# Mutating a nanobody against a 4'-phosphopantetheinyl transferase domain-containing protein

The target is a 4'-phosphopantetheinyl transferase domain-containing protein from Gammaproteobacteria.

Target sequence: MQDLHLWLCSRHNIANSDHFKRQVLSRYTGVAPQDWRFSLGQHGKPGLLDSLRPLDFNLSHSGDWLACAVTAGTVVGLDLERYDPDRDVMKLARRYFQADEIVALQACGKVDQIARFYDYWTLKEARIKARGAALGLELESSGFKLDFPANAGGVTGLGEIRENPDDLANQAYYCVLDPVAAYRLAICWLRPAGVLPRLRLFELRGADQSEREPSQLLRAVSTPG

Starting nanobody, numbered sequentially: DVQLQESGGGLVQAGGSLRLSCAASGSISSIFVMGWWRQAPGKEREFVARIISGSITNLADSVKGRFTISIDSAENTLALQMNRLKPEDTAVYYCFAAVGRQYWGQGTQVTVSS

A model of the two together, with the target as the first chain:
């Protein structure tokens, strides 16, 4: 197994996303938060200086929340989205999703349709952040088959995520989480063959932190290879 | 909380070798990042070596080819093998661990005489 850490923080508990990034990364390197130096990566993804590799990280924020994934020896992307109840999710899906995903959304009741849209949207964005660092990928270049209920409440048991087509999916691990009510979060972790991530989840609250069990927030994962 | 205890420091002649060990409370295999930092008199603490997820290693340029970092799962220890030591390697060596928080040992003195 290889480590994958997810950090969550309310925007009200941190000064800004740069401060959040510095607080998270300083926990891994022995470098004080104010002493971090970053390079700009391709497409605006921040990079670590060469002397601090092989850590990789990815940030996302939406609404009142910030998220950061940290790993080593591979690449990670994540996307965090607060539901927008006024968004025409079917219009966006018809433009950016694959045909079978559009059919799955059409089959949802109205309440579940928004949640399911953000399942697809966050997975596609997380994938682009992980793989698109090297290539210009489009939202429709992959699809997902989701074997779990769309809604945020009342679900027990871990669902399954399958990426389509398989040739890129053979080297990625996905998970979907409910980090906070009315939010969806997805992670794409480019996995070495036969390796599963050891996911750990932390929340920052100012200078303090706590660890939470991922099983409390996980909705679904990729089937192990 | 992770507690770290260094050992293996001492006095050695230039060209000699030392092996530092760091014992950790709890399972060392569950610690995401472990490593060594050093601080010479009058200087800032500097990075020496790290091992990530128990297998991926990174060393400072000044010690590449001379130092090796490893984990002994059976002994539950982090090791730093230091070969071809130079007077410039004289410092207090600190064990470092990160698993959501950072933890530091108390340090062990390494003195390399000319």
């Amino acid at each position: 197994m290889q480590d994958l850490h997810l950090w969550l923080c309310s925007r009200h508990n941190i000064a800004n996303s740069d401060h959040f990034k510095r607080q998270v990364l300083s926990r891994y390197t022995g470098v004080a938060p104010q002493d971090w130096r970053f390079s700009l990566g391709q497409h605006g993804k921040p990079g670590l200086l060469d002397s601090l590799r092989p850590l990789d990280f990815n940030l996302s924020h939406s609404g009142d929340w910030l998220a950061c994934a940290v790993t080593a020896g591979t690449v990670v992307g994540l996307d965090l989205e607060r539901y927008d109840p006024d968004r025409d999710v079917m219009k966006l899906a018809r433009r950016y999703f694959q045909a079978d995903e559009i059919v799955a959304l059409q089959a949802c009741g109205k309440v579940d349709q928004i949640a399911r849209f953000y399942d697809y949207w966050t997975l596609k964005e997380a994938r682009i952040k992980a793989r698109g660092a090297a290539l210009g990928l489009e939202l429709e270049s992959s699809g997902f088959k989701l074997d779990f209920p769309a809604n945020a409440g009342g679900v027990t048991g871990l669902g399954e995520i399958r990426e389509n087509p398989d040739d890129l999916a053979n080297q990625a691990y996905y998970c979907v989480l409910d980090p906070v009510a009315a939010y969806r979060l997805a992670i794409c972790w480019l996995r070495p063959a036969g390796v599963l991530p050891r996911l750990r989840l932390f929340e920052l609250r100012g200078a303090d932190q706590s660890e939470r069990e991922p099983s409390q927030l996980l909705r679904a994962v990729s089937t192990p290879g | 909380d992770v507690q770290l205890q260094e050992s293996g420091g001492g006095l050695v002649q230039a060209g000699g070798s030392l092996r530092l060990s760091c014992a950790a409370s709890g399972s060392i295999s569950s610690i995401f990042v472990m490593g060594w930092w050093r601080q010479a008199p009058g200087k800032e603490r500097e990075f020496v070596a790290r091992i990530i997820s128990g297998s991926i290693t990174n060393l400072a340029d000044s010690v590449k080819g001379r130092f090796t970092i490893s984990i002994d799962s059976a002994e539950n220890t982090l090791a730093l093998q230091m070969n071809r030591l130079k007077p410039e390697d004289t410092a207090v060596y600190y064990c470092f661990a990160a698993v959501g928080r950072q933890y530091w040992g108390q340090g062990t003195q390494v003195t390399v005489s000319s």

Every structure and outcome here is a computed prediction, with no laboratory measurement behind it.

## S53R, F96H and Q102E

Problem: In the nanobody, Ser53 hydrogen-bonds to target Asp3, Phe96 rests against target Tyr28, Thr29 and Gly30, and Gln102 bonds to target Ser26's backbone. What does replacing all three do?

Solution: The predicted effect is strongly negative, so the starting design remains the reference. The variant cannot be placed reliably, and no single mutation can be blamed.

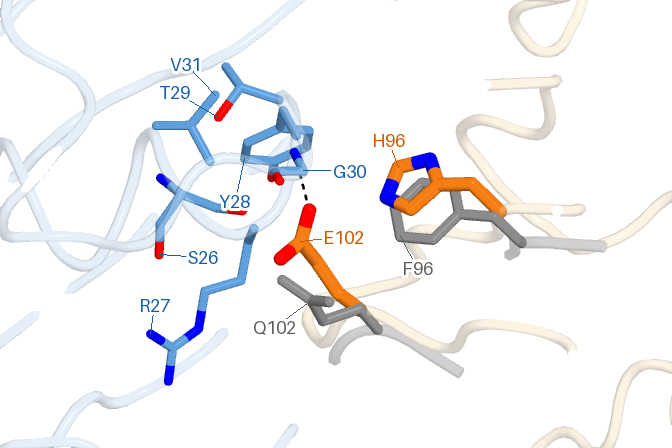
Q102E and F96H beside target Ser26 to Val31, with old side chains gray, new ones orange and target residues blue. In every panel, a dashed line is a polar contact in that particular model; the text follows the consensus of the predictions, so the two can differ.

## F96Y

Problem: Nanobody Phe96 in CDR3 covers target Tyr28 to Gly30. What if it gains a hydroxyl?

Solution: This is predicted to weaken binding and is dropped. The pose becomes uncertain; perhaps the site cannot accommodate a polar tip.

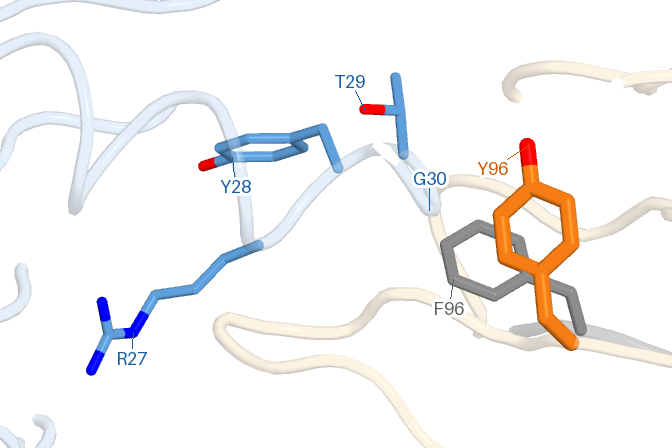
F96Y beside target Arg27 to Gly30.

## F96L and V99S

Problem: Phe96 lies on that same patch, while nanobody Val99 grazes target Arg200 and Phe202. How do smaller replacements fare?

Solution: Predicted binding is about unchanged, and the reference stays. Leu96 only brushes target Gly30, but Ser99 hydrogen-bonds to target Arg200, possibly offsetting the lost packing.

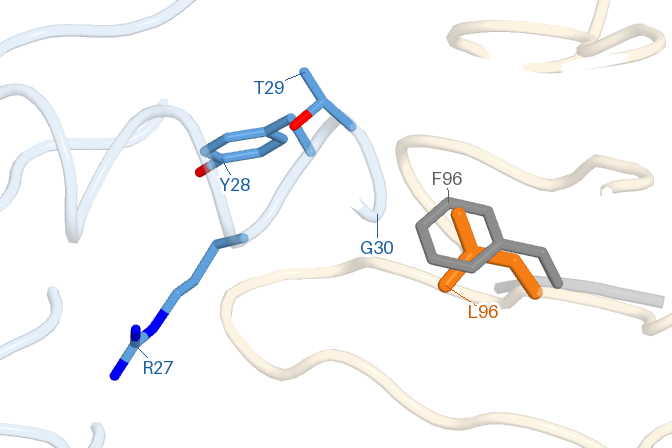
F96L beside target Arg27 to Gly30.

## S30P

Problem: Ser30 in CDR1 lightly contacts target Arg198 and Arg200. What does proline do here?

Solution: The predicted effect is negative, and the variant is discarded. Its placement is unclear, but proline's rigidity and missing backbone NH may disturb the loop.

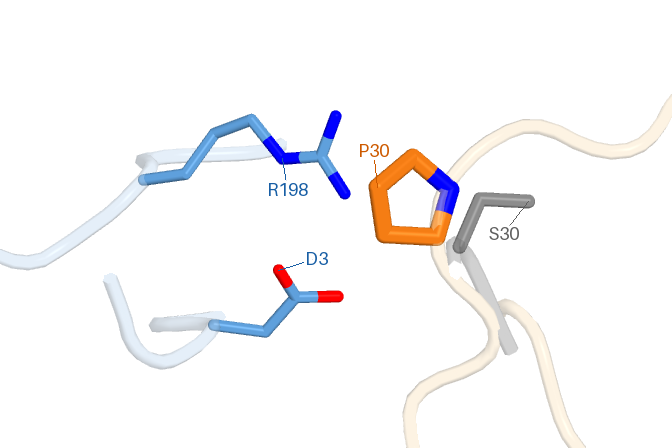
S30P near target Asp3 and Arg198.

## F32I

Problem: Phe32 in CDR1 nestles among target Asp3, His5, Tyr28, Leu55, Thr71 and Ala72. What happens with isoleucine?

Solution: F32I is predicted to weaken binding greatly and is rejected. No dependable pose emerges. A branched side chain probably cannot fill this pocket as a flat ring does.

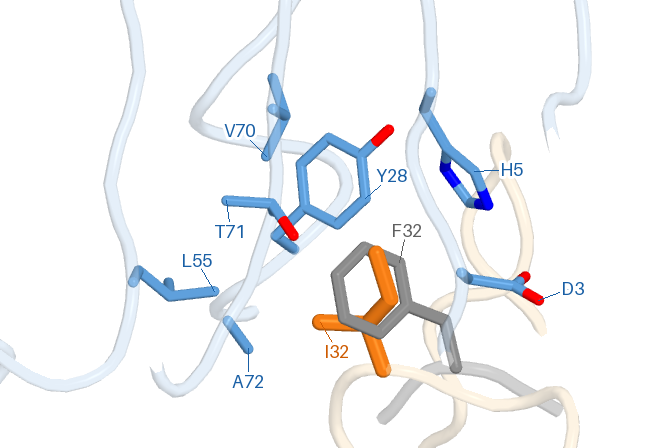
F32I among target His5, Tyr28, Leu55 and Ala72.

## S30R and F32Y

Problem: Nanobody Ser30 skims target Arg198 and Arg200, and Phe32 occupies the pocket. How do arginine and tyrosine compare?

Solution: The pair has a strongly negative predicted effect and is dropped. With the pose unresolved, charge repulsion at Arg30 and a buried hydroxyl at Tyr32 are both possible causes.

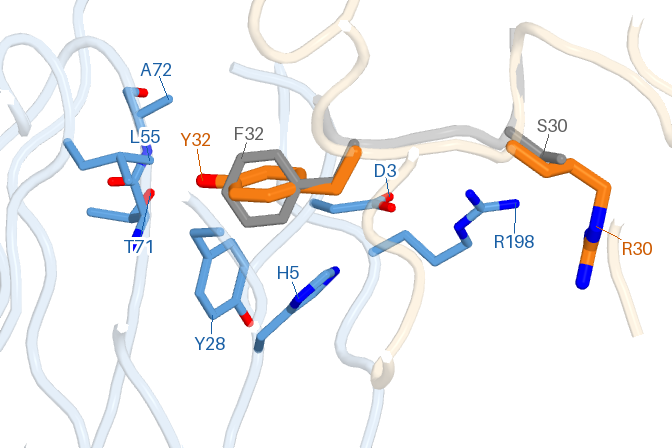
F32Y and S30R near target Tyr28, Leu55 and Arg198.

## S53A

Problem: Ser53 in CDR2 hydrogen-bonds to the side chain and backbone of target Asp3. What follows from removing its hydroxyl?

Solution: Binding is predicted to weaken, so serine stays. The model is unsure where the variant sits, suggesting that those bonds help anchor it.

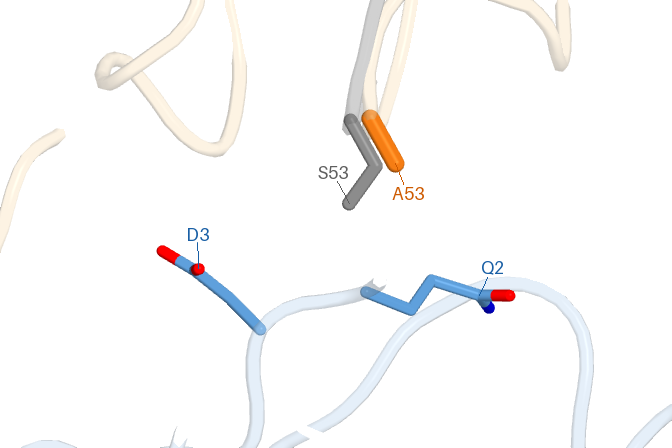
S53A beside target Gln2 and Asp3.

## F32H

Problem: Nanobody Phe32 sits between target His5, Tyr28, Leu55 and their neighbors. How does another aromatic ring fare?

Solution: The predicted effect is strongly negative, with no trustworthy pose, and phenylalanine is retained. Taken with isoleucine, this suggests the pocket needs both ring shape and hydrophobicity.

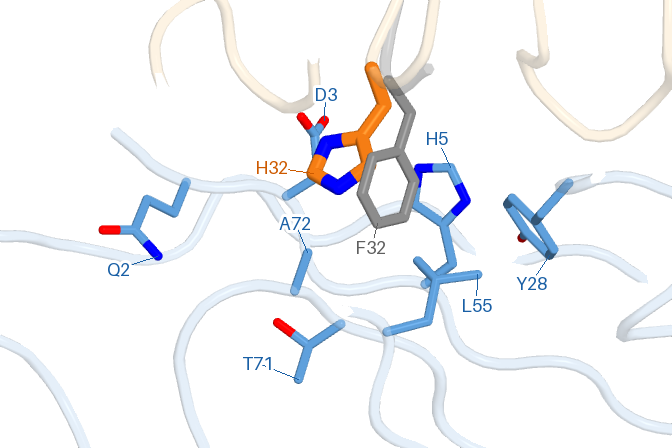
F32H, overlaid on the earlier design's pose, among target His5, Tyr28 and Leu55.

## I52F

Problem: Ile52 in CDR2 leans on target Pro54, Leu55 and Ala72. What does a larger hydrophobe do?

Solution: I52F is predicted to strengthen binding and becomes the reference. Phe52 keeps those contacts and reaches target Arg53. Nanobody Phe32 also gains target Val70, and Val33 meets target Tyr28, suggesting a snugger fit overall.

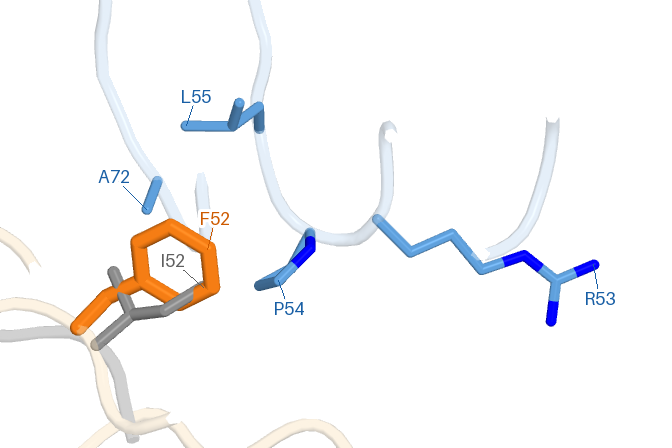
I52F beside target Arg53, Pro54, Leu55 and Ala72.

## V33N and F52M

Problem: Nanobody Val33 touches target Tyr28, and Phe52 spans target Arg53 to Leu55 and Ala72. What if both change?

Solution: The predicted effect is strongly negative, and neither mutation is kept. The pose is doubtful; added polarity at 33, a lost ring at 52, or both could be responsible.

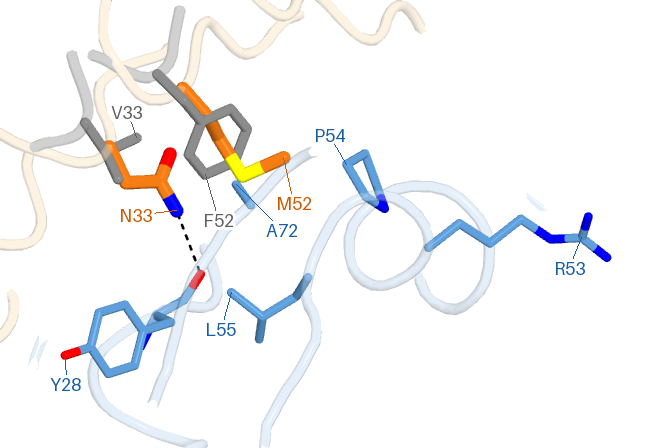
F52M and V33N near target Tyr28, Pro54 and Leu55.

## N58D

Problem: Asn58 in CDR2 grazes target Asp50, Arg53 and Pro54. What does a negative charge do?

Solution: Here the predicted effect is positive, and N58D joins the reference. Asp58 settles against target Pro54, and attraction to nearby target Arg53 plausibly helps.

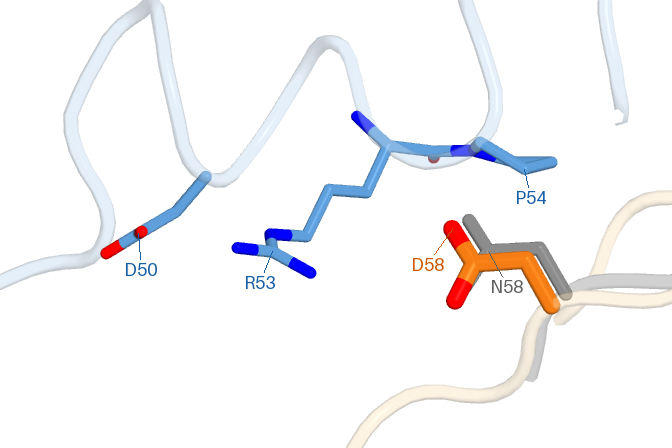
N58D near target Asp50, Arg53 and Pro54.

## I31F

Problem: Ile31 in CDR1 has no consistent target contact. What does phenylalanine change?

Solution: The predicted effect is neutral, so the reference stands. Phe31 merely brushes target Asp3 and Arg198, apparently too lightly to matter.

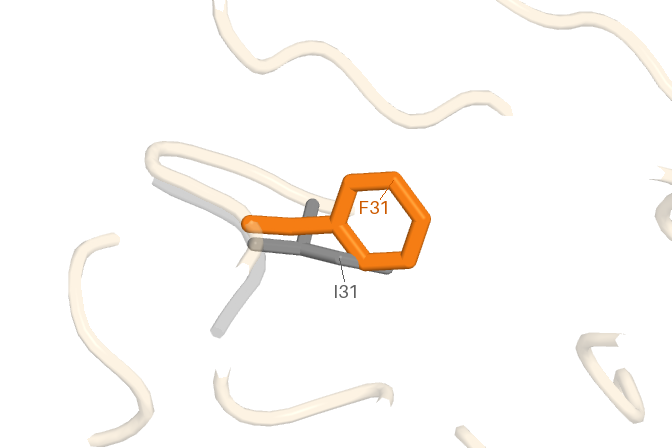
I31F, with no target residue close enough to draw.

## Q102K

Problem: Gln102 in CDR3 hydrogen-bonds to target Ser26's backbone and lies against target Arg27. How does lysine compare?

Solution: Lysine is predicted to weaken binding and is not adopted. It touches both residues but loses the hydrogen bond, and its charge may repel target Arg27.

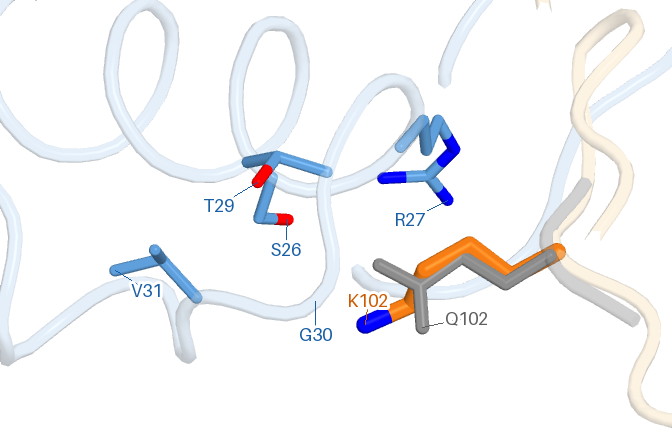
Q102K beside target Ser26, Arg27 and Thr29.

## A98Y

Problem: Ala98 in CDR3 abuts target Tyr28. What happens with a large aromatic residue?

Solution: A strongly negative predicted effect leaves the reference in place. The variant has no settled pose, and tyrosine is probably too bulky here.

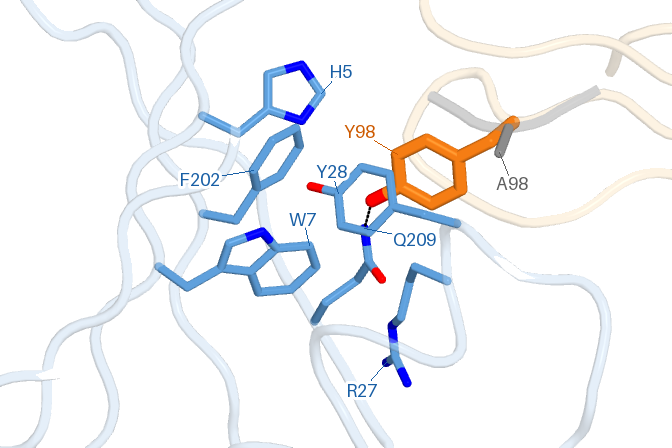
A98Y among target His5, Trp7, Tyr28 and Phe202.

## I31F, A98S and V99N

Problem: Nanobody Ile31 lacks a steady partner, Ala98 touches target Tyr28, and Val99 skims target Arg200. What does this combination do?

Solution: It is predicted to strengthen binding, and all three mutations carry forward. Ser98 hydrogen-bonds to target Arg27's backbone. Asn99 grazes target His5, Arg200 and Phe202, while Phe31 grazes target Asp3 and Arg198. Since I31F alone is neutral, the CDR3 pair probably contributes, though neither is isolated.

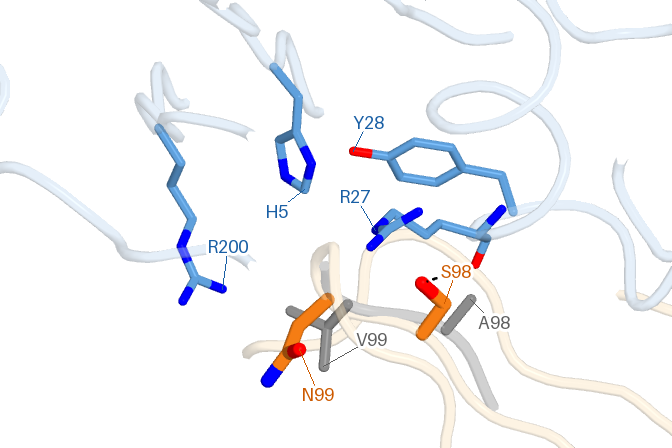
A98S and V99N near target His5, Arg27, Tyr28 and Arg200.

## S30F and S53G

Problem: Nanobody Ser30 now makes a backbone hydrogen bond to target Arg200, while Ser53 touches target Gln2 and bonds to Asp3. What does replacing both serines do?

Solution: The predicted effect is negative, so both serines stay. Phe30 and Gly53 keep only faint contacts, and nanobody Arg101 loses its bond to target Gln209's backbone. The lost hydrogen bonds are the likely cost.

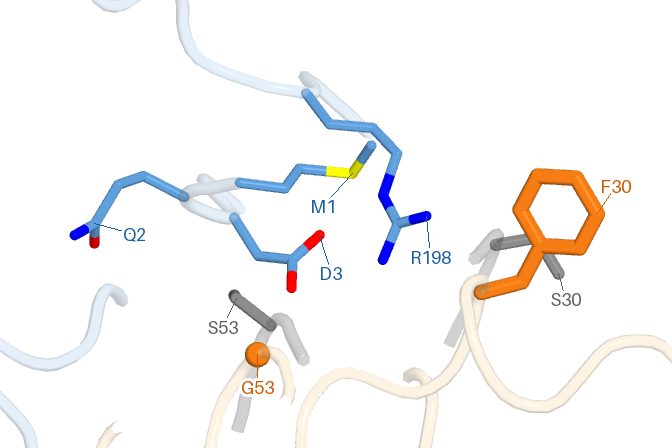
S53G and S30F near target Gln2, Asp3 and Arg198.

## R50H and F96V

Problem: Arg50 in CDR2 hydrogen-bonds to the backbone of target Ser51 and Arg53, and nanobody Phe96 contacts target Tyr28 and Gly30. How does shortening both fare?

Solution: Together they are predicted to strengthen binding and form the new reference. His50 rests on target Leu52, while Val96 has no steady contact. Nanobody Ser98 gains target Tyr28 and Gln102 bonds to target Thr29's backbone, although Lys64 approaches the like-charged target Arg53. Reduced bulk may let CDR3 settle closer, but neither mutation is tested alone.

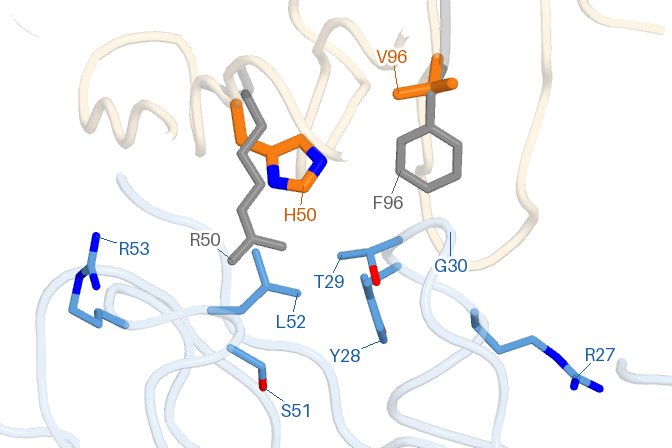
R50H and F96V near target Tyr28, Gly30, Leu52 and Arg53.

## What the target wants from a binder

The best design carries I31F, R50H, I52F, N58D, F96V, A98S and V99N. It is predicted to bind far better than the start, with a confidently modelled interface.

Final sequence: DVQLQESGGGLVQAGGSLRLSCAASGSISSFFVMGWWRQAPGKEREFVAHIFSGSITDLADSVKGRFTISIDSAENTLALQMNRLKPEDTAVYYCVASNGRQYWGQGTQVTVSS

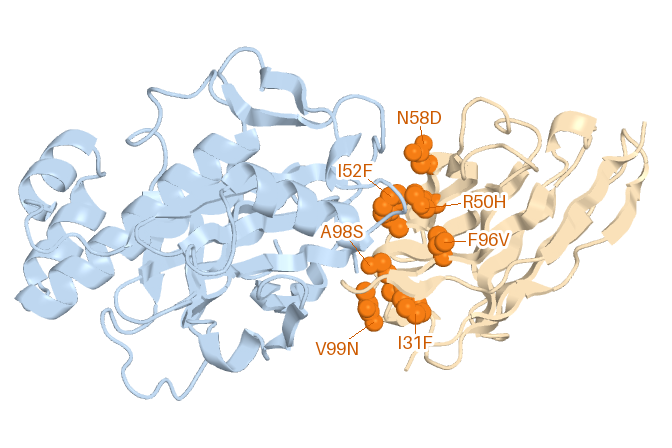
The final complex, with the target pale blue, the nanobody pale orange and changed side chains as orange spheres.

The predictions favor a hydrophobic center: nanobody Phe32 in the pocket around target His5, Tyr28 and Leu55, and Phe52 over target Pro54 and Ala72. Around it, they favor hydrogen bonds from nanobody Ser53 to target Asp3, Ser30 to target Arg200, and Ser98 and Gln102 to the target backbone between Ser26 and Thr29. An acidic residue suits nanobody position 58, where aspartate ends up salt-bridged to target Arg53, as does framework Asp61.

Nanobody position 96 accepts smaller nonpolar residues in the combinations tried, and positions 31 and 99 appear permissive. The predictions argue against replacing Phe32 or Ser53, and against proline at 30, tyrosine at 96 or 98, and lysine at 102.